The starting design was a nanobody of 124 residues, modelled against peptidoglycan-associated lipoprotein from Betaproteobacteria, where it lay across a helix and the neighbouring strands and loops.

Target sequence: MSTTSRFAIIAALAVLAGCHQAAKTPENAGMAPTPSSETVATVTADDLDNPNSPLAKRSVYFDFDNYSVKPEYQSLLQAHADYLRSHPARHVLIQGNTDERGTSEYNLALGERRSQAVMSALETLGVPATQLEAVSLGKEKPVALGHDEDAWAQNRRADLVYR

Starting nanobody: QVQLQESGGGLVQAGESLRLSCAASGGTSSIRSIGWFRQAPGKEREFVASIIIVVDVRYAMDFVKGRFTISRDNSKNTLYLQMNSLKPEDTAVYYCAAGVRYLGVGSADYMDYWGQGTQVTVSS

In silico complex, binder last:
Amino acid sequence: MSTTSRFAIIAALAVLAGCHQAAKTPENAGMAPTPSSETVATVTADDLDNPNSPLAKRSVYFDFDNYSVKPEYQSLLQAHADYLRSHPARHVLIQGNTDERGTSEYNLALGERRSQAVMSALETLGVPATQLEAVSLGKEKPVALGHDEDAWAQNRRADLVYR
Amino acid sequence: QVQLQESGGGLVQAGESLRLSCAASGGTSSIRSIGWFRQAPGKEREFVASIIIVVDVRYAMDFVKGRFTISRDNSKNTLYLQMNSLKPEDTAVYYCAAGVRYLGVGSADYMDYWGQGTQVTVSS
Repeated sequence: MSTTSRFAIIAALAVLAGCHQAAKTPENAGMAPTPSSETVATVTADDLDNPNSPLAKRSVYFDFDNYSVKPEYQSLLQAHADYLRSHPARHVLIQGNTDERGTSEYNLALGERRSQAVMSALETLGVPATQLEAVSLGKEKPVALGHDEDAWAQNRRADLVYR
Repeated sequence: QVQLQESGGGLVQAGESLRLSCAASGGTSSIRSIGWFRQAPGKEREFVASIIIVVDVRYAMDFVKGRFTISRDNSKNTLYLQMNSLKPEDTAVYYCAAGVRYLGVGSADYMDYWGQGTQVTVSS
């Protein structure tokens, strides 16, 4: 049984754009040749599902042994906060993660601090606490399995999981 | 409110196995984590293992990793701790505990409900 919603990344329709080649010119085919638009702002009926939206980024990364949210994530968190305030039925589970170094107990606590720090940042940006929960995964669900800094940096994160 | 009842403790020889059970009843839909702590004589309660329900993550402390396995039967609202290769150092009262928040999962101070405990004694 899964309560987690799946992302619907495939936006329908990209009619684009442009295909003129063939009988494209039928009188109407001259559709704007500006295909160019790899940007599809008009498909943002729910920005949460738009892969081009700032909301597509769902992770905040941390330095080793640290749970402070870096200033570079402020705009990301603001985007999510704006979305959450305008969609009161949406909820986010904030999942804190660590790299493999250290004990399971230590990393359970560190992941908790990371997820709480992101939750607090969203609350400061006006998101009601009723839309947020924070949980620690410690080191138990790594996204990268190597034993080096490249893998560890990917695991030092908190993820925003919409429900 | 939530009631937790442990069973399955007892006296065993080093190297043997036991399986502990914890039956949960009452407002169990509020539970966010459920797990095991233990307390040896003269020591503080220490975290052993837990399941974080919404993400189905299972934590076990390093001192029991590979020997203890935590699992849950949702249809029976029952938590299990399979304890293999028991050592005299595992002698303790084992407690089932549940929290209604994801905060402090490995800390006894943050657990909201406790069972009465079941004694496990491992003789050398």

All structures and binding outcomes described here were predicted by computer, and none was measured. Residues are numbered sequentially along each chain, without an antibody numbering scheme.

In the binder's CDR1, Arg32 formed a salt bridge with target Glu133. From CDR2, Val54, Val55, Val57 and Tyr59 covered a target patch that included Leu93, Leu108, Leu137, Glu140 and Lys141. CDR3 reached from target strand residues Glu133 and Val135 to helix residues Leu108, Glu112 and Gln116, while framework Met61 and Asp62 met the target between Thr103 and Glu105.

## Step 1: Position 105

Binder valine 105, which rested against target Leu108, was changed to glutamate. In terms of predicted binding, this was a large step backward from the starting design, which remained the reference (the best design so far). The variant could not be placed reliably. A carboxylate probably suited neither the nonpolar Leu108 nor the nearby target Glu112.

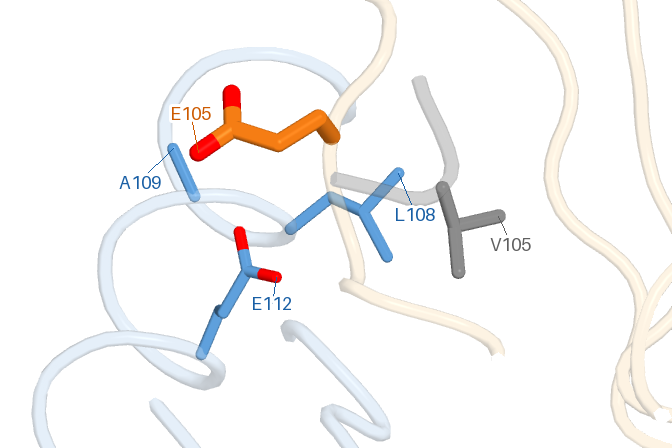
Valine 105 to glutamate, overlaid on the reference pose, with the old side chain gray, the new one orange and target Leu108, Ala109 and Glu112 blue. Each close-up shows one of several predicted models, with close polar atoms joined by dashes; the text follows the consensus of the predictions, so the two can differ.

## Step 2: Positions 103 and 104

Leucine 103 and glycine 104 were both changed to arginine. The leucine had touched target Glu112 and Gln116, and the glycine backbone had hydrogen-bonded to Glu112. This binder was a much weaker predicted hit than the reference and had no dependable pose. Crowding may have outweighed any attraction to the glutamate, although neither edit was isolated.

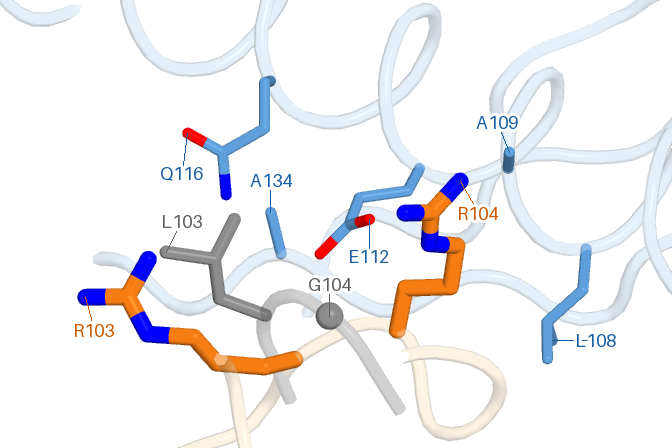
Leucine 103 and glycine 104 to arginine, overlaid on the reference pose near target Leu108, Glu112 and Gln116.

## Step 3: Position 105

Valine 105, in contact with target Leu108, was changed to phenylalanine. Under this edit, computed affinity moved downward, and the binder's placement became uncertain. Hydrophobicity alone was apparently insufficient, perhaps because the ring was too large to fit against the helix.

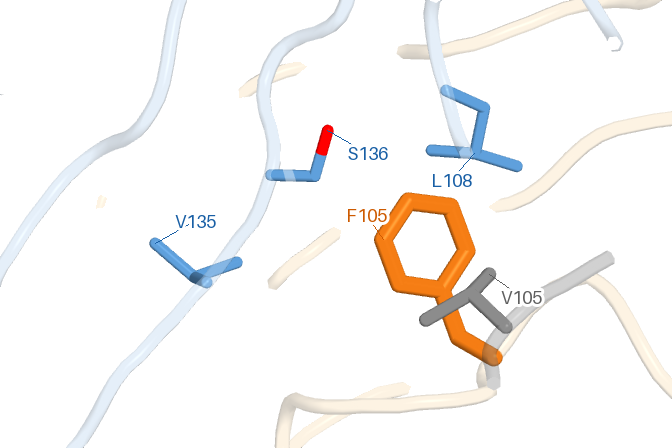
Valine 105 to phenylalanine, with target Leu108, Val135 and Ser136.

## Step 4: Positions 59 and 106

Tyrosine 59 was changed to threonine and glycine 106 to serine. The tyrosine had contacted target Leu108 and Glu140 and hydrogen-bonded to the backbone of Leu137 and Gly138; the glycine had grazed Leu108. For predicted binding, the pair was an improvement and became the reference.

Thr59 lay against target Ser104 and Leu108, and Ser106 against Glu105. Binder Val55 gained a backbone hydrogen bond to target Lys141, Val57 a contact with Leu137, and Lys65 a salt bridge to Glu140, while binder Leu103 loosened from the helix. The smaller residue at 59 may have let CDR2 settle differently, but the credit could not be divided between the edits.

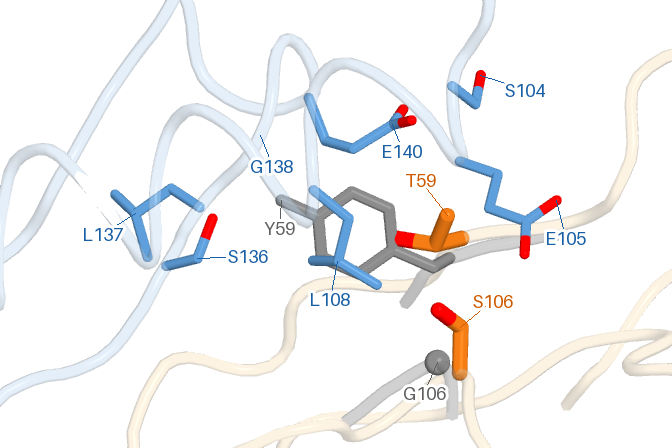
Tyrosine 59 to threonine and glycine 106 to serine, with target Ser104, Glu105, Leu108, Leu137, Gly138 and Glu140.

## Step 5: Positions 32 and 106

Arginine 32, paired with target Glu133, was changed to phenylalanine, and serine 106, touching target Glu105, to alanine. The result was a far weaker predicted hit than the reference, with no trustworthy pose. Removing the charge needed for the salt bridge was a plausible cause, though the alanine may have contributed.

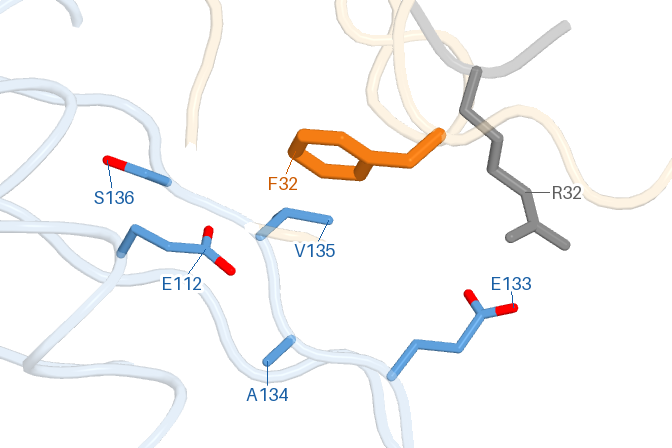
Arginine 32 to phenylalanine, with target Glu112, Glu133 and Val135.

## Step 6: Position 32

Arginine 32, the salt-bridge partner of target Glu133, was changed to lysine. Modelled affinity moved upward, and the edit joined Thr59 and Ser106 in the reference. Lysine kept the positive charge and the bridge, while binder Ser106 eased away from target Glu105. These contacts did not explain the gain.

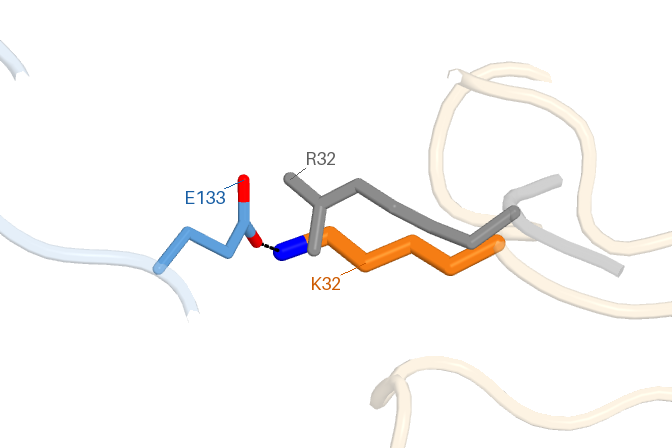
Arginine 32 to lysine, with target Glu133.

## Step 7: Positions 52 and 56

Isoleucine 52, which lay against target Val135, was changed to valine, and aspartate 56, which brushed target Lys141, to tyrosine. In predicted binding, this was a large step backward, and no reliable pose emerged. Either a shortened nonpolar contact or a reshaped CDR2 could have been responsible.

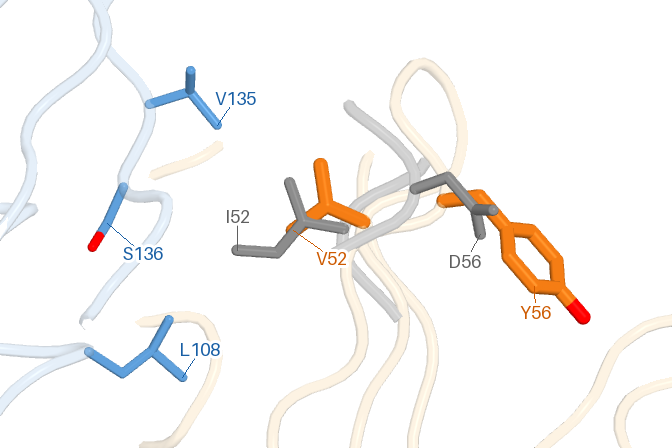
Isoleucine 52 to valine and aspartate 56 to tyrosine, overlaid on the reference pose with target Leu108, Val135 and Ser136.

## Step 8: Position 102

Tyrosine 102, which covered target Glu133 and Val135, was changed to tryptophan. This binder was a much weaker computed hit than the reference. Tryptophan touched the same residues; binder Leu103 regained target Glu112, and framework Phe47 lost target Glu105. The larger ring may have shifted the binder, but the contacts hardly explained so large a loss.

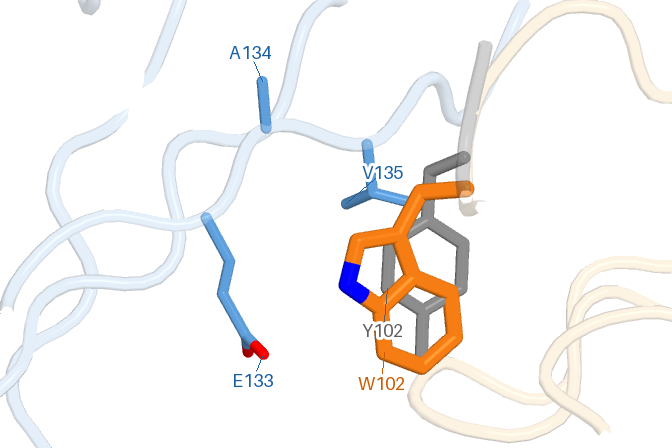
Tyrosine 102 to tryptophan, with target Glu133, Ala134 and Val135.

## Step 9: Position 57

Valine 57, set against target Leu137, Glu140 and Lys141, was changed to leucine. Predicted affinity did not move appreciably, and the reference was kept. Leucine held the same partners, suggesting room for a slightly longer aliphatic chain, although binder Ile52 and Thr59 lost contacts and Val55 lost its backbone hydrogen bond.

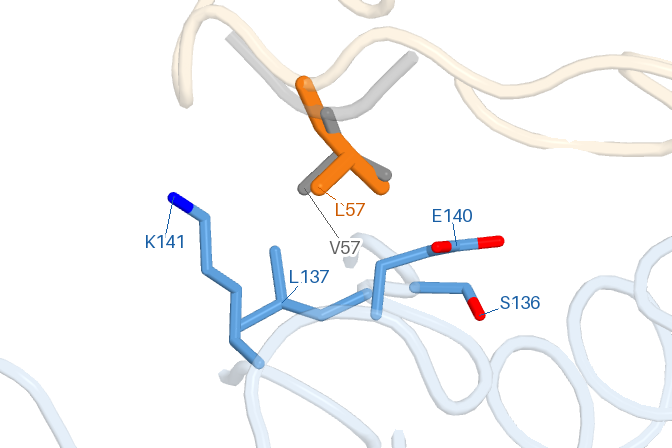
Valine 57 to leucine, with target Leu137, Glu140 and Lys141.

## Step 10: Positions 32 and 55

Lysine 32 was changed to tyrosine and valine 55 to glutamine. The lysine had paired with target Glu133; the valine had touched target Val135 and Leu137 and made a backbone hydrogen bond to Lys141. For modelled binding, this was a major setback, leaving the pose unresolved. The lost charge, a polar amide on a nonpolar patch, or both were likely causes.

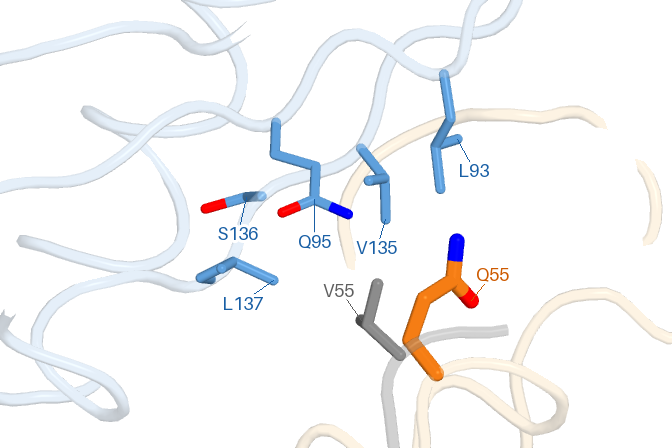
Valine 55 to glutamine, overlaid on the reference pose near target Leu93, Val135 and Leu137.

## Step 11: Positions 55 and 104

Valine 55, beside target Val135 and Leu137, and glycine 104, hydrogen-bonded to target Glu112, were both changed to threonine. The variant was a far weaker predicted hit and could not be positioned with confidence. Threonine may have been too polar at 55 or too bulky at 104.

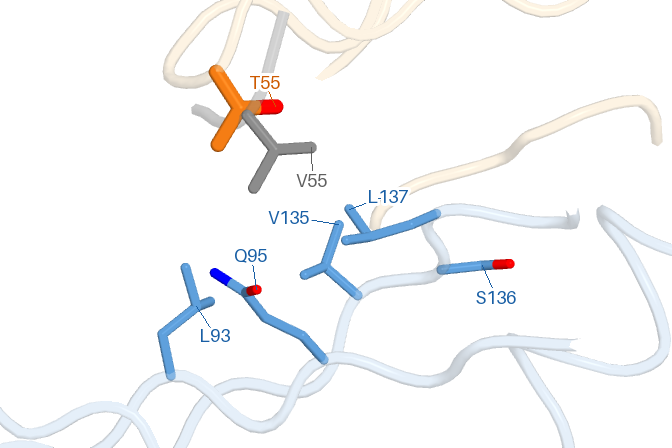
Valine 55 to threonine, overlaid on the reference pose near target Leu93, Val135 and Leu137.

## Step 12: Positions 103 and 105

Leucine 103 was changed to serine and valine 105 to alanine. The leucine had skimmed target Glu112 and Gln116; the valine had contacted Leu108 and made a backbone hydrogen bond to Glu112. Expected affinity moved downward. Both new residues made only marginal contact, and binder Asp62 lost a hydrogen bond to target Ser104. Alanine was possibly too short to cover Leu108, though it was not tested alone.

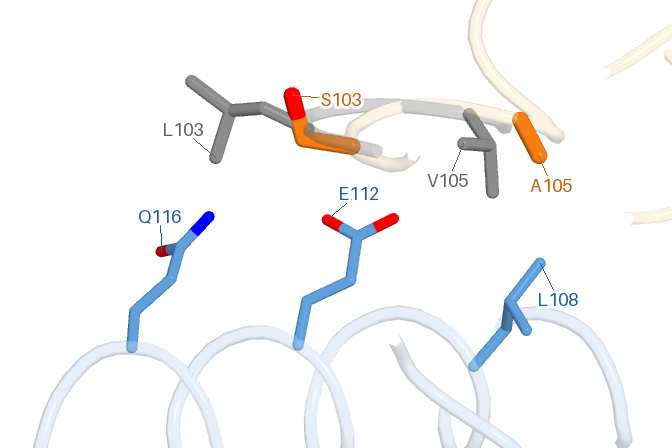
Leucine 103 to serine and valine 105 to alanine, with target Leu108, Glu112 and Gln116.

## Step 13: Positions 58 and 105

Arginine 58, which grazed target Glu140, and valine 105, which engaged target Leu108 and Glu112, were both changed to alanine. In predicted binding, this was a large step backward. Ala105 again scarcely reached the helix, Ala58 stayed peripheral, and binder Val55 lost its bond to target Lys141. The steeper fall than in step 12 hinted that Arg58 supported CDR2 indirectly.

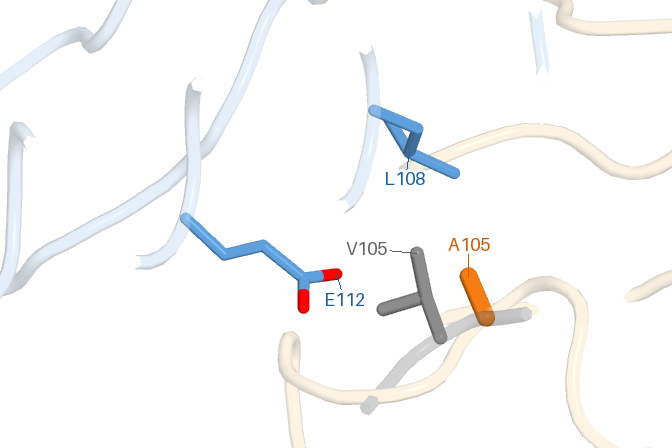
Valine 105 to alanine, with target Leu108 and Glu112.

## Step 14: Position 104

Glycine 104, whose backbone bonded to target Glu112, was changed to tyrosine. This binder was a much weaker modelled hit than the reference and lacked a credible pose. Consistent with the arginine and threonine variants, the loop probably needed glycine's small size or flexibility to approach the helix.

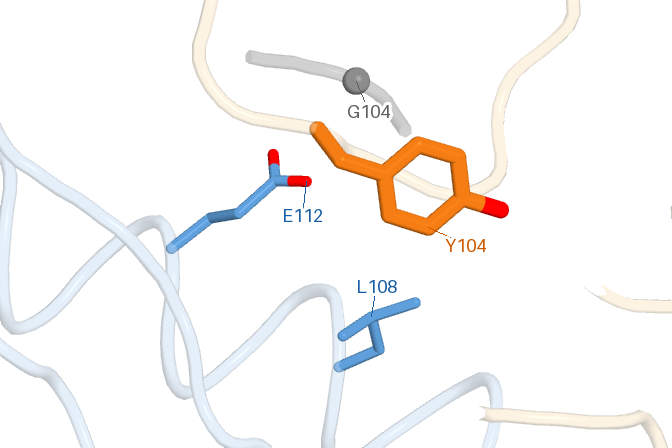
Glycine 104 to tyrosine, overlaid on the reference pose near target Leu108 and Glu112.

## Step 15: Positions 102 and 106

Tyrosine 102, lying over target Glu133 and Val135, was changed to aspartate, and serine 106, lightly touching target Glu105 and Leu108, to threonine. Computed affinity moved sharply downward. Thr106 rested against Glu105, and Asp102 kept the tyrosine's partners but brought a negative charge close to Glu133. Repulsion was a likely contributor, though the edits were not separated.

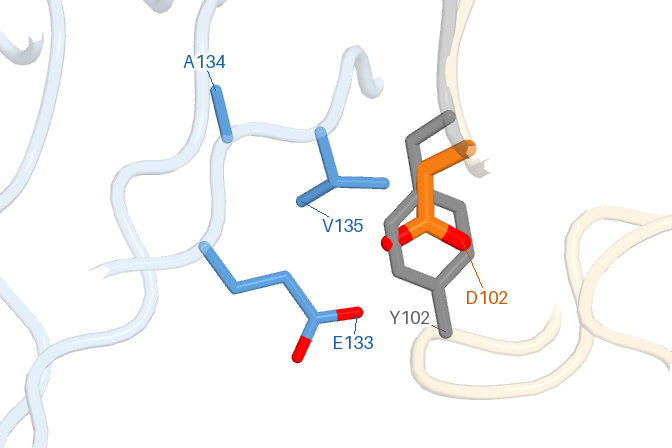
Tyrosine 102 to aspartate, with target Glu133, Ala134 and Val135.

## Step 16: Positions 59 and 105

Threonine 59, against target Ser104 and Leu108, was returned to tyrosine, and valine 105, engaging target Leu108 and Glu112, was changed to isoleucine. For predicted binding, this was a major setback. Tyr59 now hydrogen-bonded to the backbone of target Ser104 and Glu105. Ile105 still touched Leu108, but the backbone bonds from binder positions 105 and 55 were lost. Added bulk at either edited site may have displaced the loops.

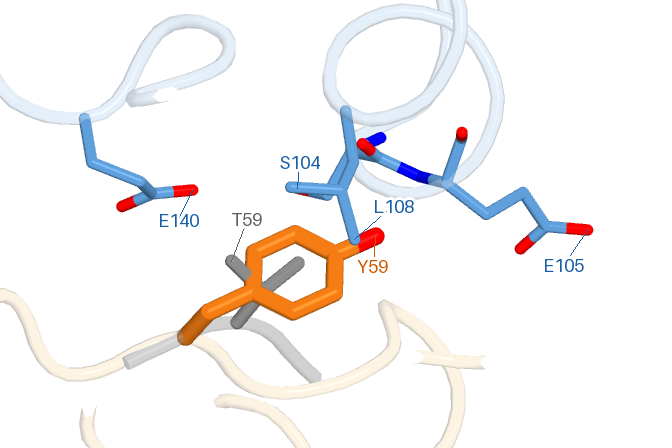
Threonine 59 to tyrosine, with target Ser104, Glu105, Leu108 and Glu140.

## Step 17: Position 56

Aspartate 56, in glancing contact with target Lys141, was changed to tryptophan. The variant was a far weaker predicted hit, with no settled placement. So slight a contact did not explain the loss; the aspartate may instead have helped shape CDR2.

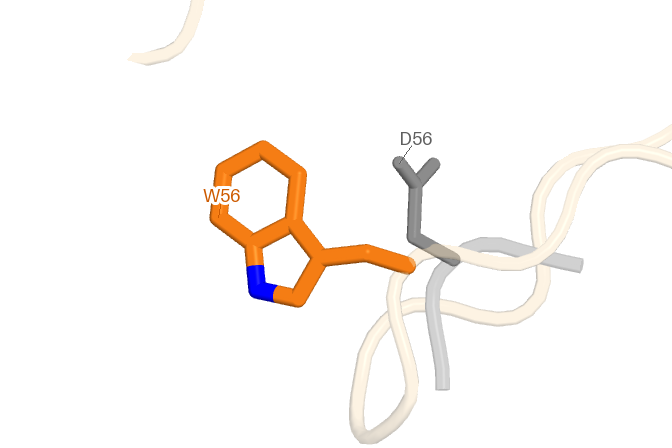
Aspartate 56 to tryptophan, with no target residue near enough to be drawn.

## Step 18: Positions 55 and 56

Valine 55 was changed to proline and aspartate 56 to glycine. The valine had touched target Val135 and Leu137 and bonded to Lys141, which the aspartate only brushed. Predicted affinity moved steeply downward, and the pose was uncertain. Proline restricts the backbone and glycine loosens it, so either could have distorted CDR2.

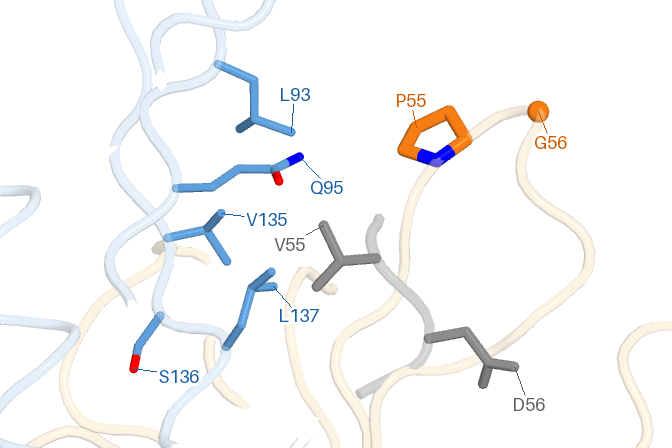
Valine 55 to proline and aspartate 56 to glycine, overlaid on the reference pose near target Leu93, Val135 and Leu137.

## The final design and the target's preferences

The best design was the reference from step 6, which was predicted to bind far better than the start and had a confidently modelled interface. It carried arginine 32 to lysine, tyrosine 59 to threonine and glycine 106 to serine.

Final nanobody: QVQLQESGGGLVQAGESLRLSCAASGGTSSIKSIGWFRQAPGKEREFVASIIIVVDVRTAMDFVKGRFTISRDNSKNTLYLQMNSLKPEDTAVYYCAAGVRYLGVSSADYMDYWGQGTQVTVSS

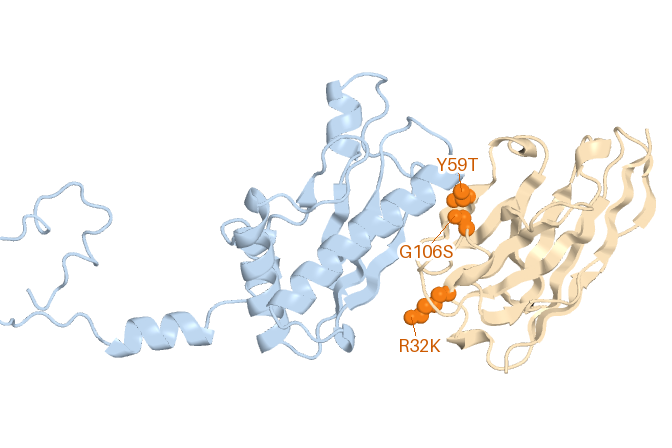
The final complex, with the target pale blue, the binder pale orange and the side chains that differ from the start as orange spheres.

Along the target's strands and adjoining loop, the predictions favored a positive residue, preferably lysine, at binder position 32 opposite Glu133, and tyrosine at 102 over Glu133 and Val135. Aliphatic residues at binder positions 52, 54, 55 and 57 covered target Leu93, Val135 and Leu137, with leucine tolerated at 57. At the helix, the predictions favored binder Gly104 and Val105, whose backbones bonded to target Glu112 while the valine covered Leu108, together with Thr59 and Ser106 as a pair. Framework Phe47, Asp62 and Lys65 completed the interface at target Glu105, Ser104 and Glu140.

The predictions disfavored glutamate or phenylalanine at 105, tyrosine at 104, and tryptophan at 56 or 102. Paired edits also argued, less conclusively, against removing the charge at 32, placing an acid at 102, putting a polar residue or proline at 55, and shrinking 105.